Editing a nanobody against a Lactobacillus crispatus phage protein

The starting design is a 126-residue nanobody that lays its long CDR3 loop across an aromatic patch on a phage protein from Lactobacillus crispatus, while CDR1 and CDR2 meet the acidic loops alongside. The structures and binding effects described here are all computed, so they may be mistaken.

Target sequence: MTKLKYYEASADNDNFAVVEATSPGQAKYKYIQGDVVPFFEGYDNSDCEFTEVRVRRLKKLDNFEPNDTFNILKTLITQYSWTFSDGFCELDDSSYSDESLRHYLEYGDVDFQED

Starting nanobody: QVQLQESGGGLVQAGGSLRLSCAASGGTLSIRTMAWFRQAPGKAREFAAGISWRNGKTDYEDSVKGRFTISRDNAKNTMYLQMNSLKPEDTAVYYCAAITRLYPSPGEPRVVYDYWGKGTQVTVSS

Structure prediction before any mutation:
């Protein structure tokens, strides 16, 4: 039984996405085709050359299904130092709570204040 | 899906004032932040002023602080830029921009404006 593998993928250290793939080469190809984990769908990476794509293994995601958006994002924020910003507020490891992530997923907003 | 339309540009004497508007239409419920950028001839596009659509917080590039005021009217989905004490170096094409999708990334936060207007020319003469 082959375990799922996940990669961080980017072009020129920009347009970051997460890709489920069996190898680094497949991850680059999937990134260019837009075949990414569902949360990251809709980014157009088709103009990237294969050699411009950088990938990095994200082993801590391996137990999640690709559509498990909550647990994938939580792991990215709290264990891989990913951040979300609207230019005024941030959601990062230091500000993280499960409630802040749920607020973001429901409203698309990182200006969360816990009461 | 969001469309941004600037208006209010024109020719103005140094020391004068001008008010720009940016009307947003389409999928406007997704707007999180709006901003004005400007691009002088032969220069890179640069941030001028921004406003949080949810909470009204504002931010200004140092060279315009105190002279420019950004504001919003959420009922009309319109952002404004009041430009006072205009100088010849303010001459540029002014672009309205919006953030609708947050672009998560490892490390330092990245702020990505995913919708842009066509721009409006502001020319400040001596």
């Amino acid at each position: 039984m082959t375990k799922l593998k996940y990669y961080e993928a980017s072009a020129d250290n920009d347009n970051f996405a997460v890709v489920e793939a069996t190898s680094p080469g497949q991850a680059k190809y999937k990134y260019i085709q837009g075949d990414v984990v569902p949360f990251f769908e809709g980014y157009d990476n088709s103009d990237c050359e294969f050699t411009e794509v950088r990938v990095r293994r994200l082993k801590k995601l391996d137990n999640f299904e690709p559509n498990d958006t909550f647990n994938i994002l939580k792991t990215l924020i709290t264990q891989y130092s990913w951040t979300f910003s609207d230019g005024f507020c941030e959601l990062d490891d230091s500000s993280y709570s499960d409630e802040s992530l749920r607020h973001y997923l429901e409203y698309g907003d990182v200006d969360f204040q816990e009461d | 899906q969001v469309q941004l339309q600037e208006s209010g540009g024109g020719l103005v004497q140094a020391g004068g004032s001008l008010r720009l508007s940016c009307a947003a239409s389409g999928g406007t419920l997704s707007i999180r932040t709006m901003a004005w950028f400007r691009q002088a001839p032969g220069k890179a596009r640069e941030f001028a002023a921004g406003i949080s659509w949810r909470n009204g917080k504002t931010d200004y590039e140092d060279s315009v602080k105190g002279r420019f005021t950004i504001s919003r009217d959420n009922a009309k989905n319109t952002m404004y830029l009041q430009m006072n004490s205009l100088k010849p170096e303010d001459t540029a094409v002014y672009y309205c921009a919006a953030i609708t999708r947050l672009y998560p990334s490892p490390g330092e936060p990245r702020v990505v404006y995913d919708y842009w207007g066509k721009g409006t020319q502001v020319t400040v003469s001596s």

Residues are numbered sequentially along each chain, without an antibody numbering scheme. In CDR3, the binder's L102, P104, S105 and P106 together cover the target's F16, F39, F40, W82 and F84. The binder's T33, S52, K57 and D59 gather around target F88, and its R54 forms a salt bridge with target D109. Each candidate is an edited copy of the best design so far, called the parent sequence.

The first candidate, K57R in CDR2, leaves predicted binding essentially unchanged. Arginine rests against the target's F88 as lysine does and adds a hydrogen bond to that residue's backbone. The extra bond brings no clear benefit, and the parent sequence keeps lysine.

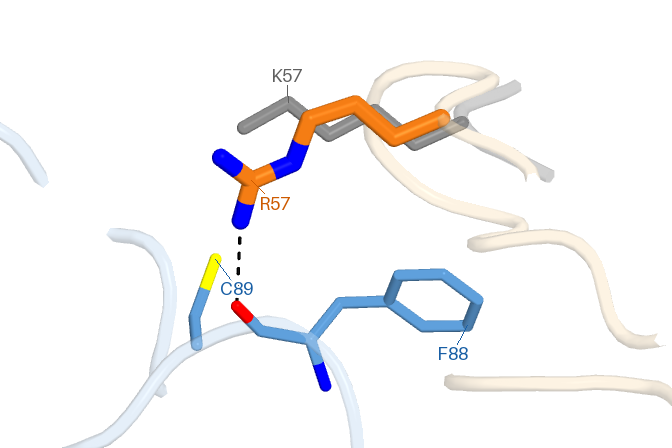
K57R beside target F88 and C89, with the old side chain in gray, the new one in orange and target residues in blue. Each close-up shows one of several predicted models, with close polar atoms joined by dashes; some don't hold up in repeat predictions, and the text doesn't count them.

P109R, in CDR3, is predicted to be deleterious. Proline lies against the target's T83 and S85, whereas arginine gives these up for a salt bridge with target E90 and a hydrogen bond to the G87 backbone. The new polar contacts may not repay the loss of proline's fit and rigidity, so proline stays.

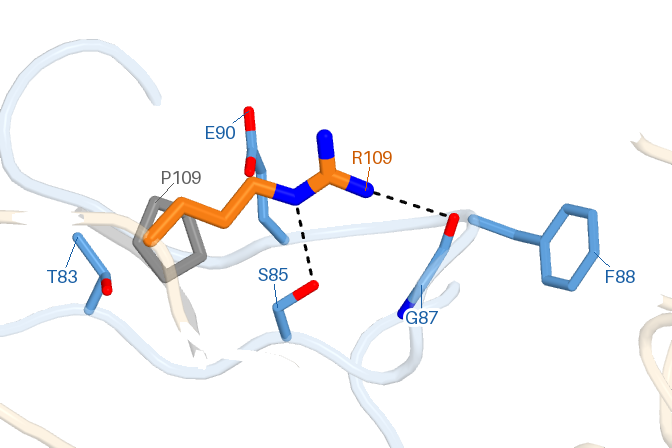
P109R with target T83, S85, G87, F88 and E90.

With R101P, also in CDR3, predicted binding is reduced. Arginine leans on the target's Y43, while proline finds no lasting contact. The binder's neighboring L102 gains a backbone hydrogen bond to target Y104, but the shorter side chain or a constrained backbone may cost more. The edit is dropped.

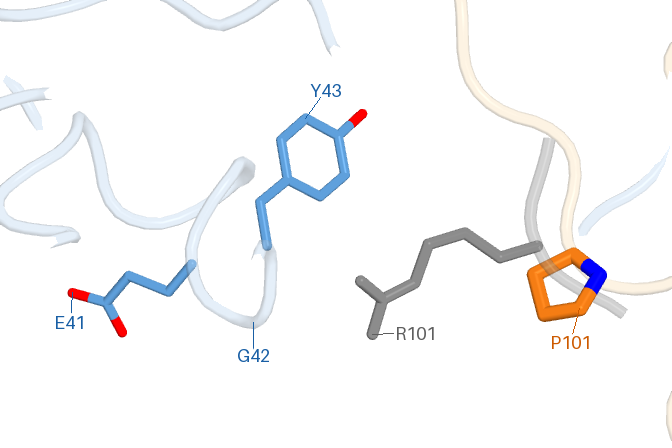
R101P near target E41, G42 and Y43.

G50L in CDR2 reduces predicted binding. Glycine only grazes the target's F88. Leucine reaches both G87 and F88, but the binder's D59 loses its own contact with that ring. This suggests that the space is already well filled, and glycine is retained.

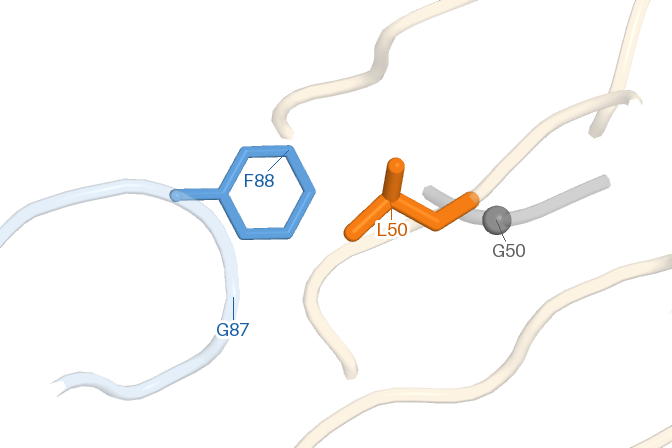
G50L next to target G87 and F88.

The CDR2 edit R54Y is predicted to be neutral and is not kept. Arginine's salt bridge with target D109 disappears, and tyrosine settles against target H103 instead. Either the bridge contributes little or the new ring contact makes up for it.

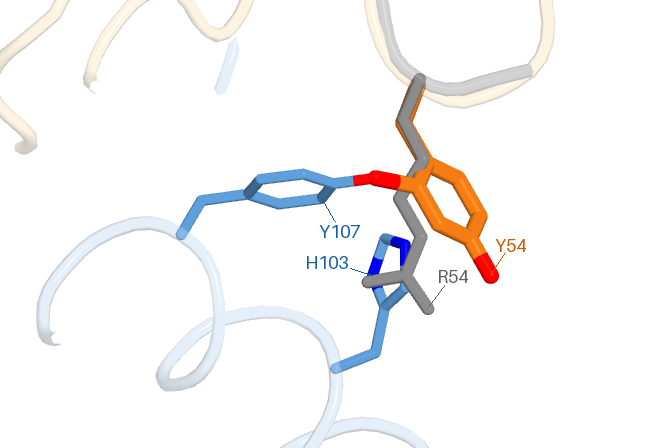
R54Y near target H103 and Y107, with the old binder overlaid on the new pose.

Predicted binding is about the same with P104A in CDR3. Proline touches the target's F39, F40, W82 and F84, while the smaller alanine reaches only the last two. The binder's Y103 trades its contact with target Y43 for a backbone hydrogen bond with S85, and the binder's E108 comes near the like-charged target E90. The gains and losses may cancel, and the parent sequence stands.

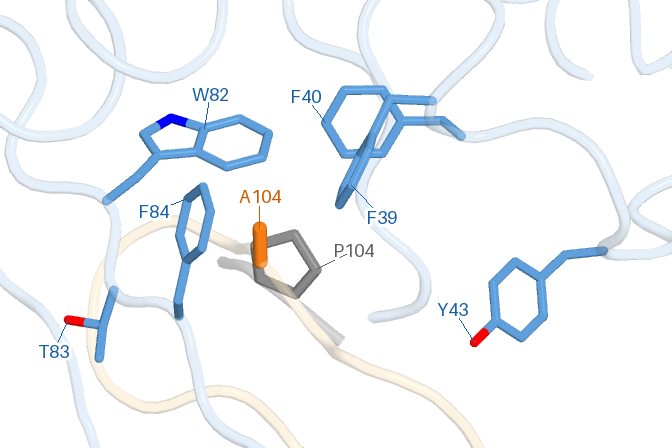
P104A among target F39, F40, Y43, W82, T83 and F84.

N55K in CDR2 is predicted to have little effect. Asparagine scarcely reaches the target's C89, whereas lysine hydrogen-bonds to the backbone of target D111 and Q113. Such bonds, made by a flexible side chain in competition with water, may be worth little. Asparagine remains.

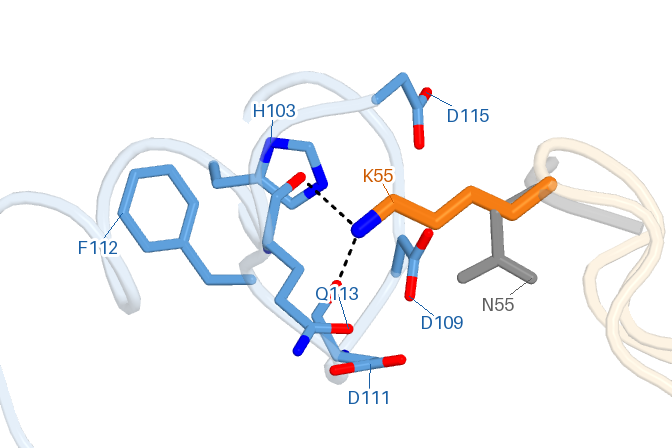
N55K with target H103, D109, D111, F112, Q113 and D115, the old binder overlaid on the new pose.

S105Y in CDR3 improves predicted binding. Like serine, tyrosine contacts the target's F16 and makes a backbone-to-backbone hydrogen bond with T83, but its ring plausibly covers more of the phenylalanine. Changes elsewhere may also matter. The binder's R32 gains a hydrogen bond to the backbone of target Y107, and its L102 gains a backbone hydrogen bond to target Y104 and a contact with D109, while its R101 leaves target Y43. This candidate becomes the parent sequence.

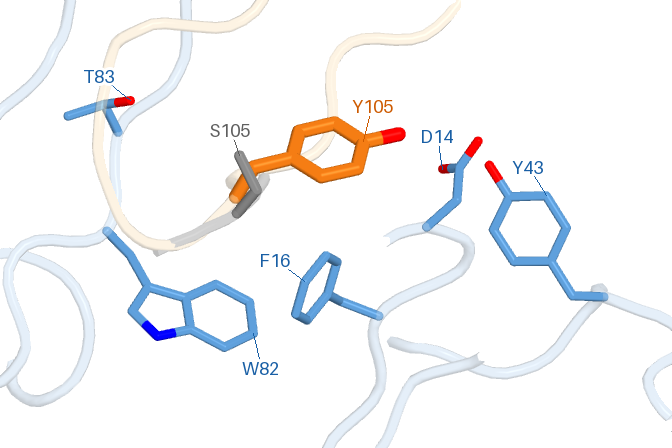
S105Y with target D14, F16, Y43, W82 and T83.

T33M/S52W, spanning CDR1 and CDR2, is predicted to be strongly deleterious. Methionine still touches the target's F88 but loses threonine's hydrogen bond to the D86 backbone. Tryptophan extends beyond serine's contact with F88 to target D86, D109 and D111, hydrogen-bonding to D86, and the binder's R32 loses its bond to target Y107. Bulky, mostly nonpolar groups may suit this acidic surface poorly, though neither edit can be blamed individually. Both are discarded.

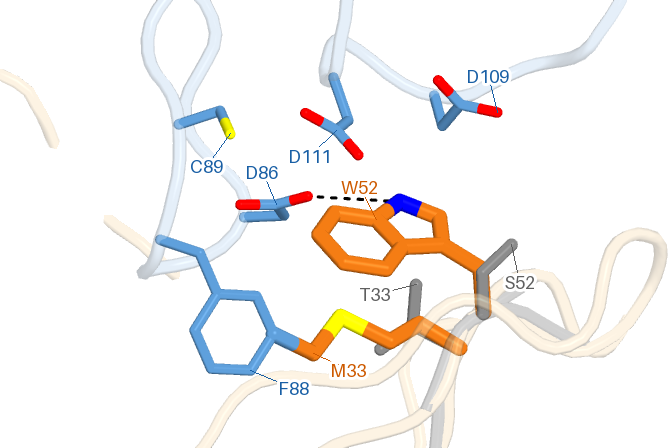
T33M/S52W with target D86, F88, C89, D109 and D111, the old binder overlaid on the new pose.

For T58Q in CDR2, predicted binding is effectively unchanged. Both threonine and glutamine merely brush the target's F88, so the position seems peripheral. The edit is not carried forward.

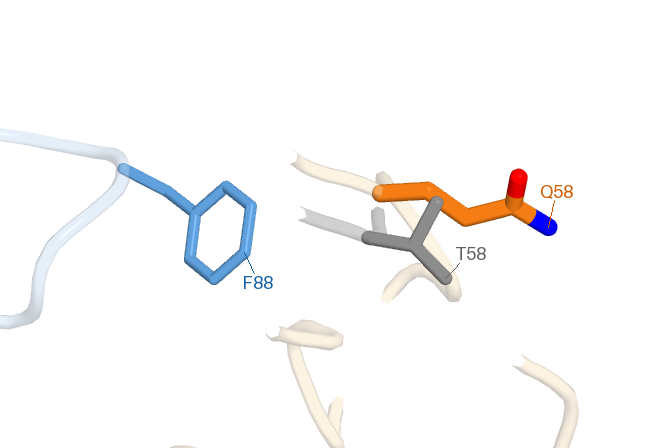
T58Q near target F88.

V111I in CDR3 is predicted to be deleterious. Either side chain sits against the target's G87, but with isoleucine the binder's R32 loses its contacts with target Y107 and G108, and its L102 exchanges target D109 for F84. One extra methyl group may be enough to nudge the loops out of place. Valine stays.

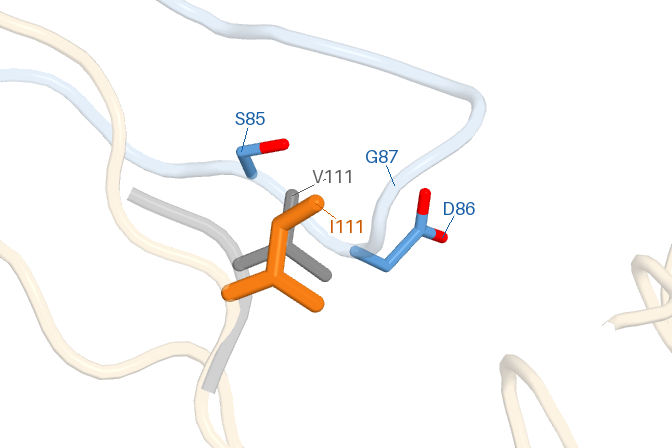
V111I against target S85, D86 and G87.

The CDR2 edit S52K is predicted to be beneficial. Serine contacts only the target's F88. Lysine keeps that contact and forms salt bridges with target D86 and D111, while the binder's R32 gains one with target D109. A slender chain with a positive tip appears well matched to an aromatic ring flanked by carboxylates. The edit joins S105Y in the parent sequence.

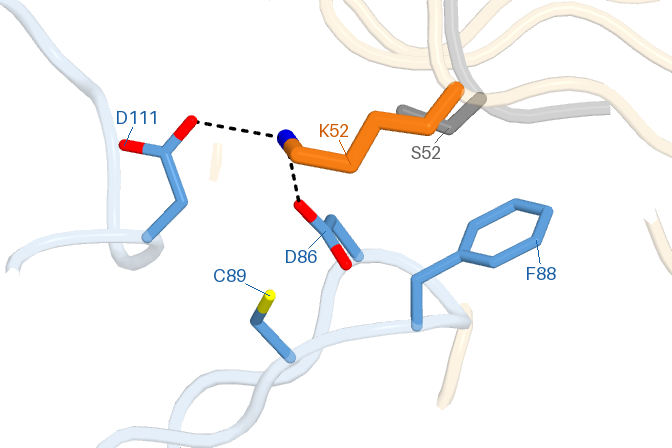
S52K with target D86, F88, C89 and D111.

Predicted binding is improved by K57D/L102I, in CDR2 and CDR3. Aspartate contacts the target's F88 just as lysine does. Isoleucine keeps leucine's contacts with target D86 and V110 and its backbone hydrogen bond to Y104, and also reaches F84 and S85. Nearby, the binder's G107 gains a backbone hydrogen bond to target T83, while its P109 loses touch with that residue. The branched isoleucine may fit more snugly, or aspartate may balance the binder's nearby positive charges, but their effects cannot be separated. Both enter the parent sequence.

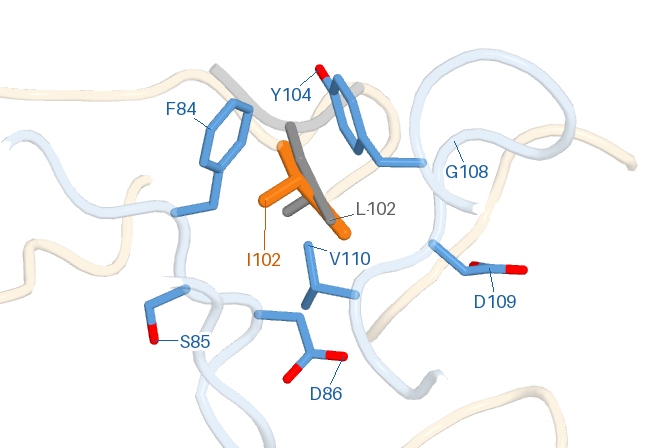
L102I with target F84, S85, D86, Y104, G108, D109 and V110.

P106K in CDR3 sharply reduces predicted binding. Lysine keeps proline's contacts with the target's F16 and W82 and adds a salt bridge with E8, but it also approaches the positive target R56. The pose shifts, and the binder's R32 and K52 lose their salt bridges with target D109 and D111, respectively. Proline probably holds the loop in a shape that lets both ends of the interface fit, and it is retained.

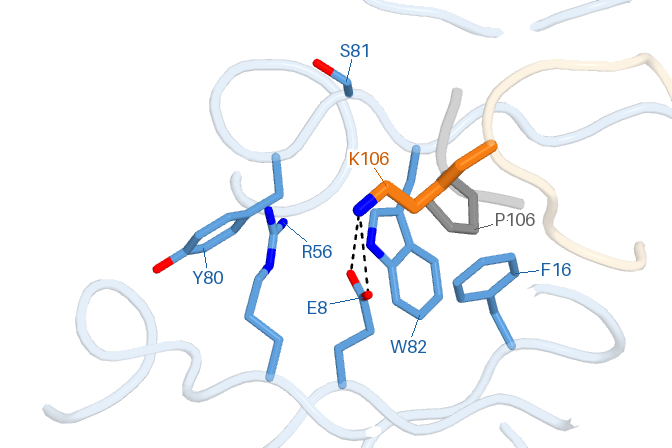
P106K with target E8, F16, R56, Y80, S81 and W82.

Y103N, in the same loop, is predicted to be neutral. Tyrosine lies against the target's F40 and hydrogen-bonds to the F16 backbone, whereas asparagine hydrogen-bonds to target Y43. The large ring appears replaceable, but the parent sequence keeps it.

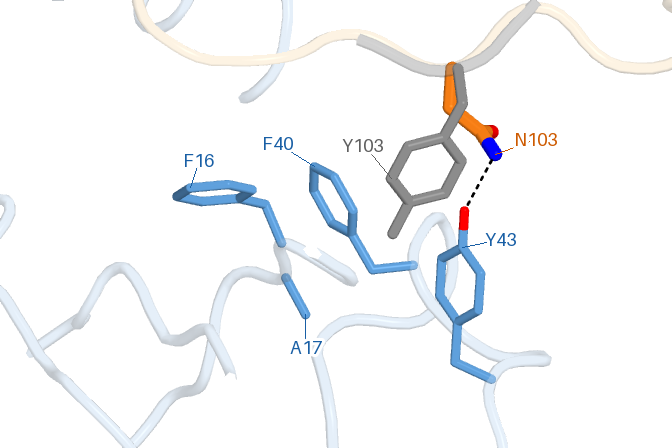
Y103N with target F16, A17, F40 and Y43.

With I51V/K52F in CDR2, predicted binding is greatly reduced. Position 51 hardly meets the target's F88 with either side chain. Phenylalanine at 52 touches target D86, F88 and D111 but cannot make lysine's salt bridges, and the binder's R54 gains one with target D109. Replacing a charged partner of the aspartates with a nonpolar ring is the likely cost, although I51V is not tested alone. Neither edit is kept.

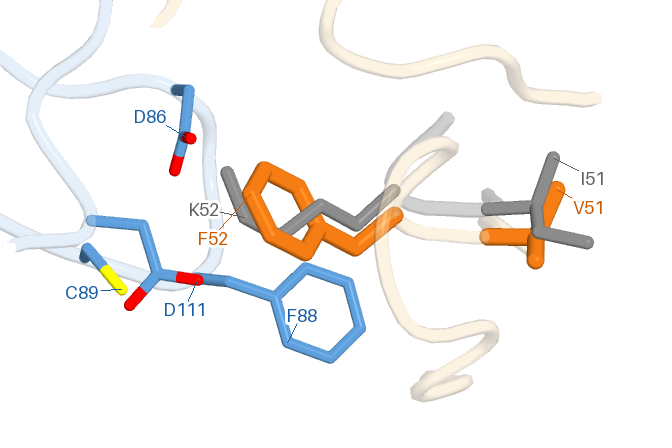
I51V/K52F with target D86, F88, C89 and D111.

The best design overall carries S52K/K57D/L102I/S105Y. Its predicted binding is much improved over the start, and its modelled interface is a confident one.

Final nanobody: QVQLQESGGGLVQAGGSLRLSCAASGGTLSIRTMAWFRQAPGKAREFAAGIKWRNGDTDYEDSVKGRFTISRDNAKNTMYLQMNSLKPEDTAVYYCAAITRIYPYPGEPRVVYDYWGKGTQVTVSS

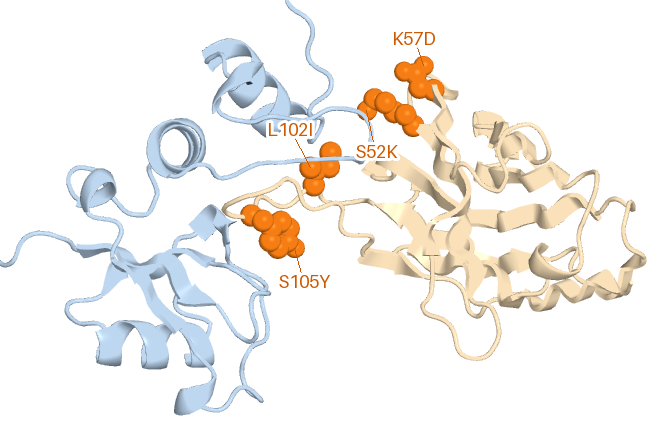
The final complex, with the target in pale blue, the binder in pale orange and the side chains that differ from the start as orange spheres.

On the target's aromatic patch, the predictions favor a well-shaped, largely nonpolar CDR3. That means tyrosine at binder position 105 against target F16, proline at 106 against F16 and W82, and backbone hydrogen bonds from 105 and 107 to target T83 and S81. Isoleucine at 102, by target F84 and V110, is favored at least when paired with aspartate at 57. On the acidic side, the predictions favor lysine at binder position 52, bridging target D86 and D111, supported by R32 at target D109 and T33 at the D86 backbone.

Binder positions 54, 55, 58, 103 and 104 tolerate the substitutions tried. The predictions argue against extra bulk at 50 or 111, proline at 101, and the paired edits that put an aromatic ring at 52. They also disfavor trading the prolines at 106 and 109 for positive side chains, even when the trade creates a salt bridge.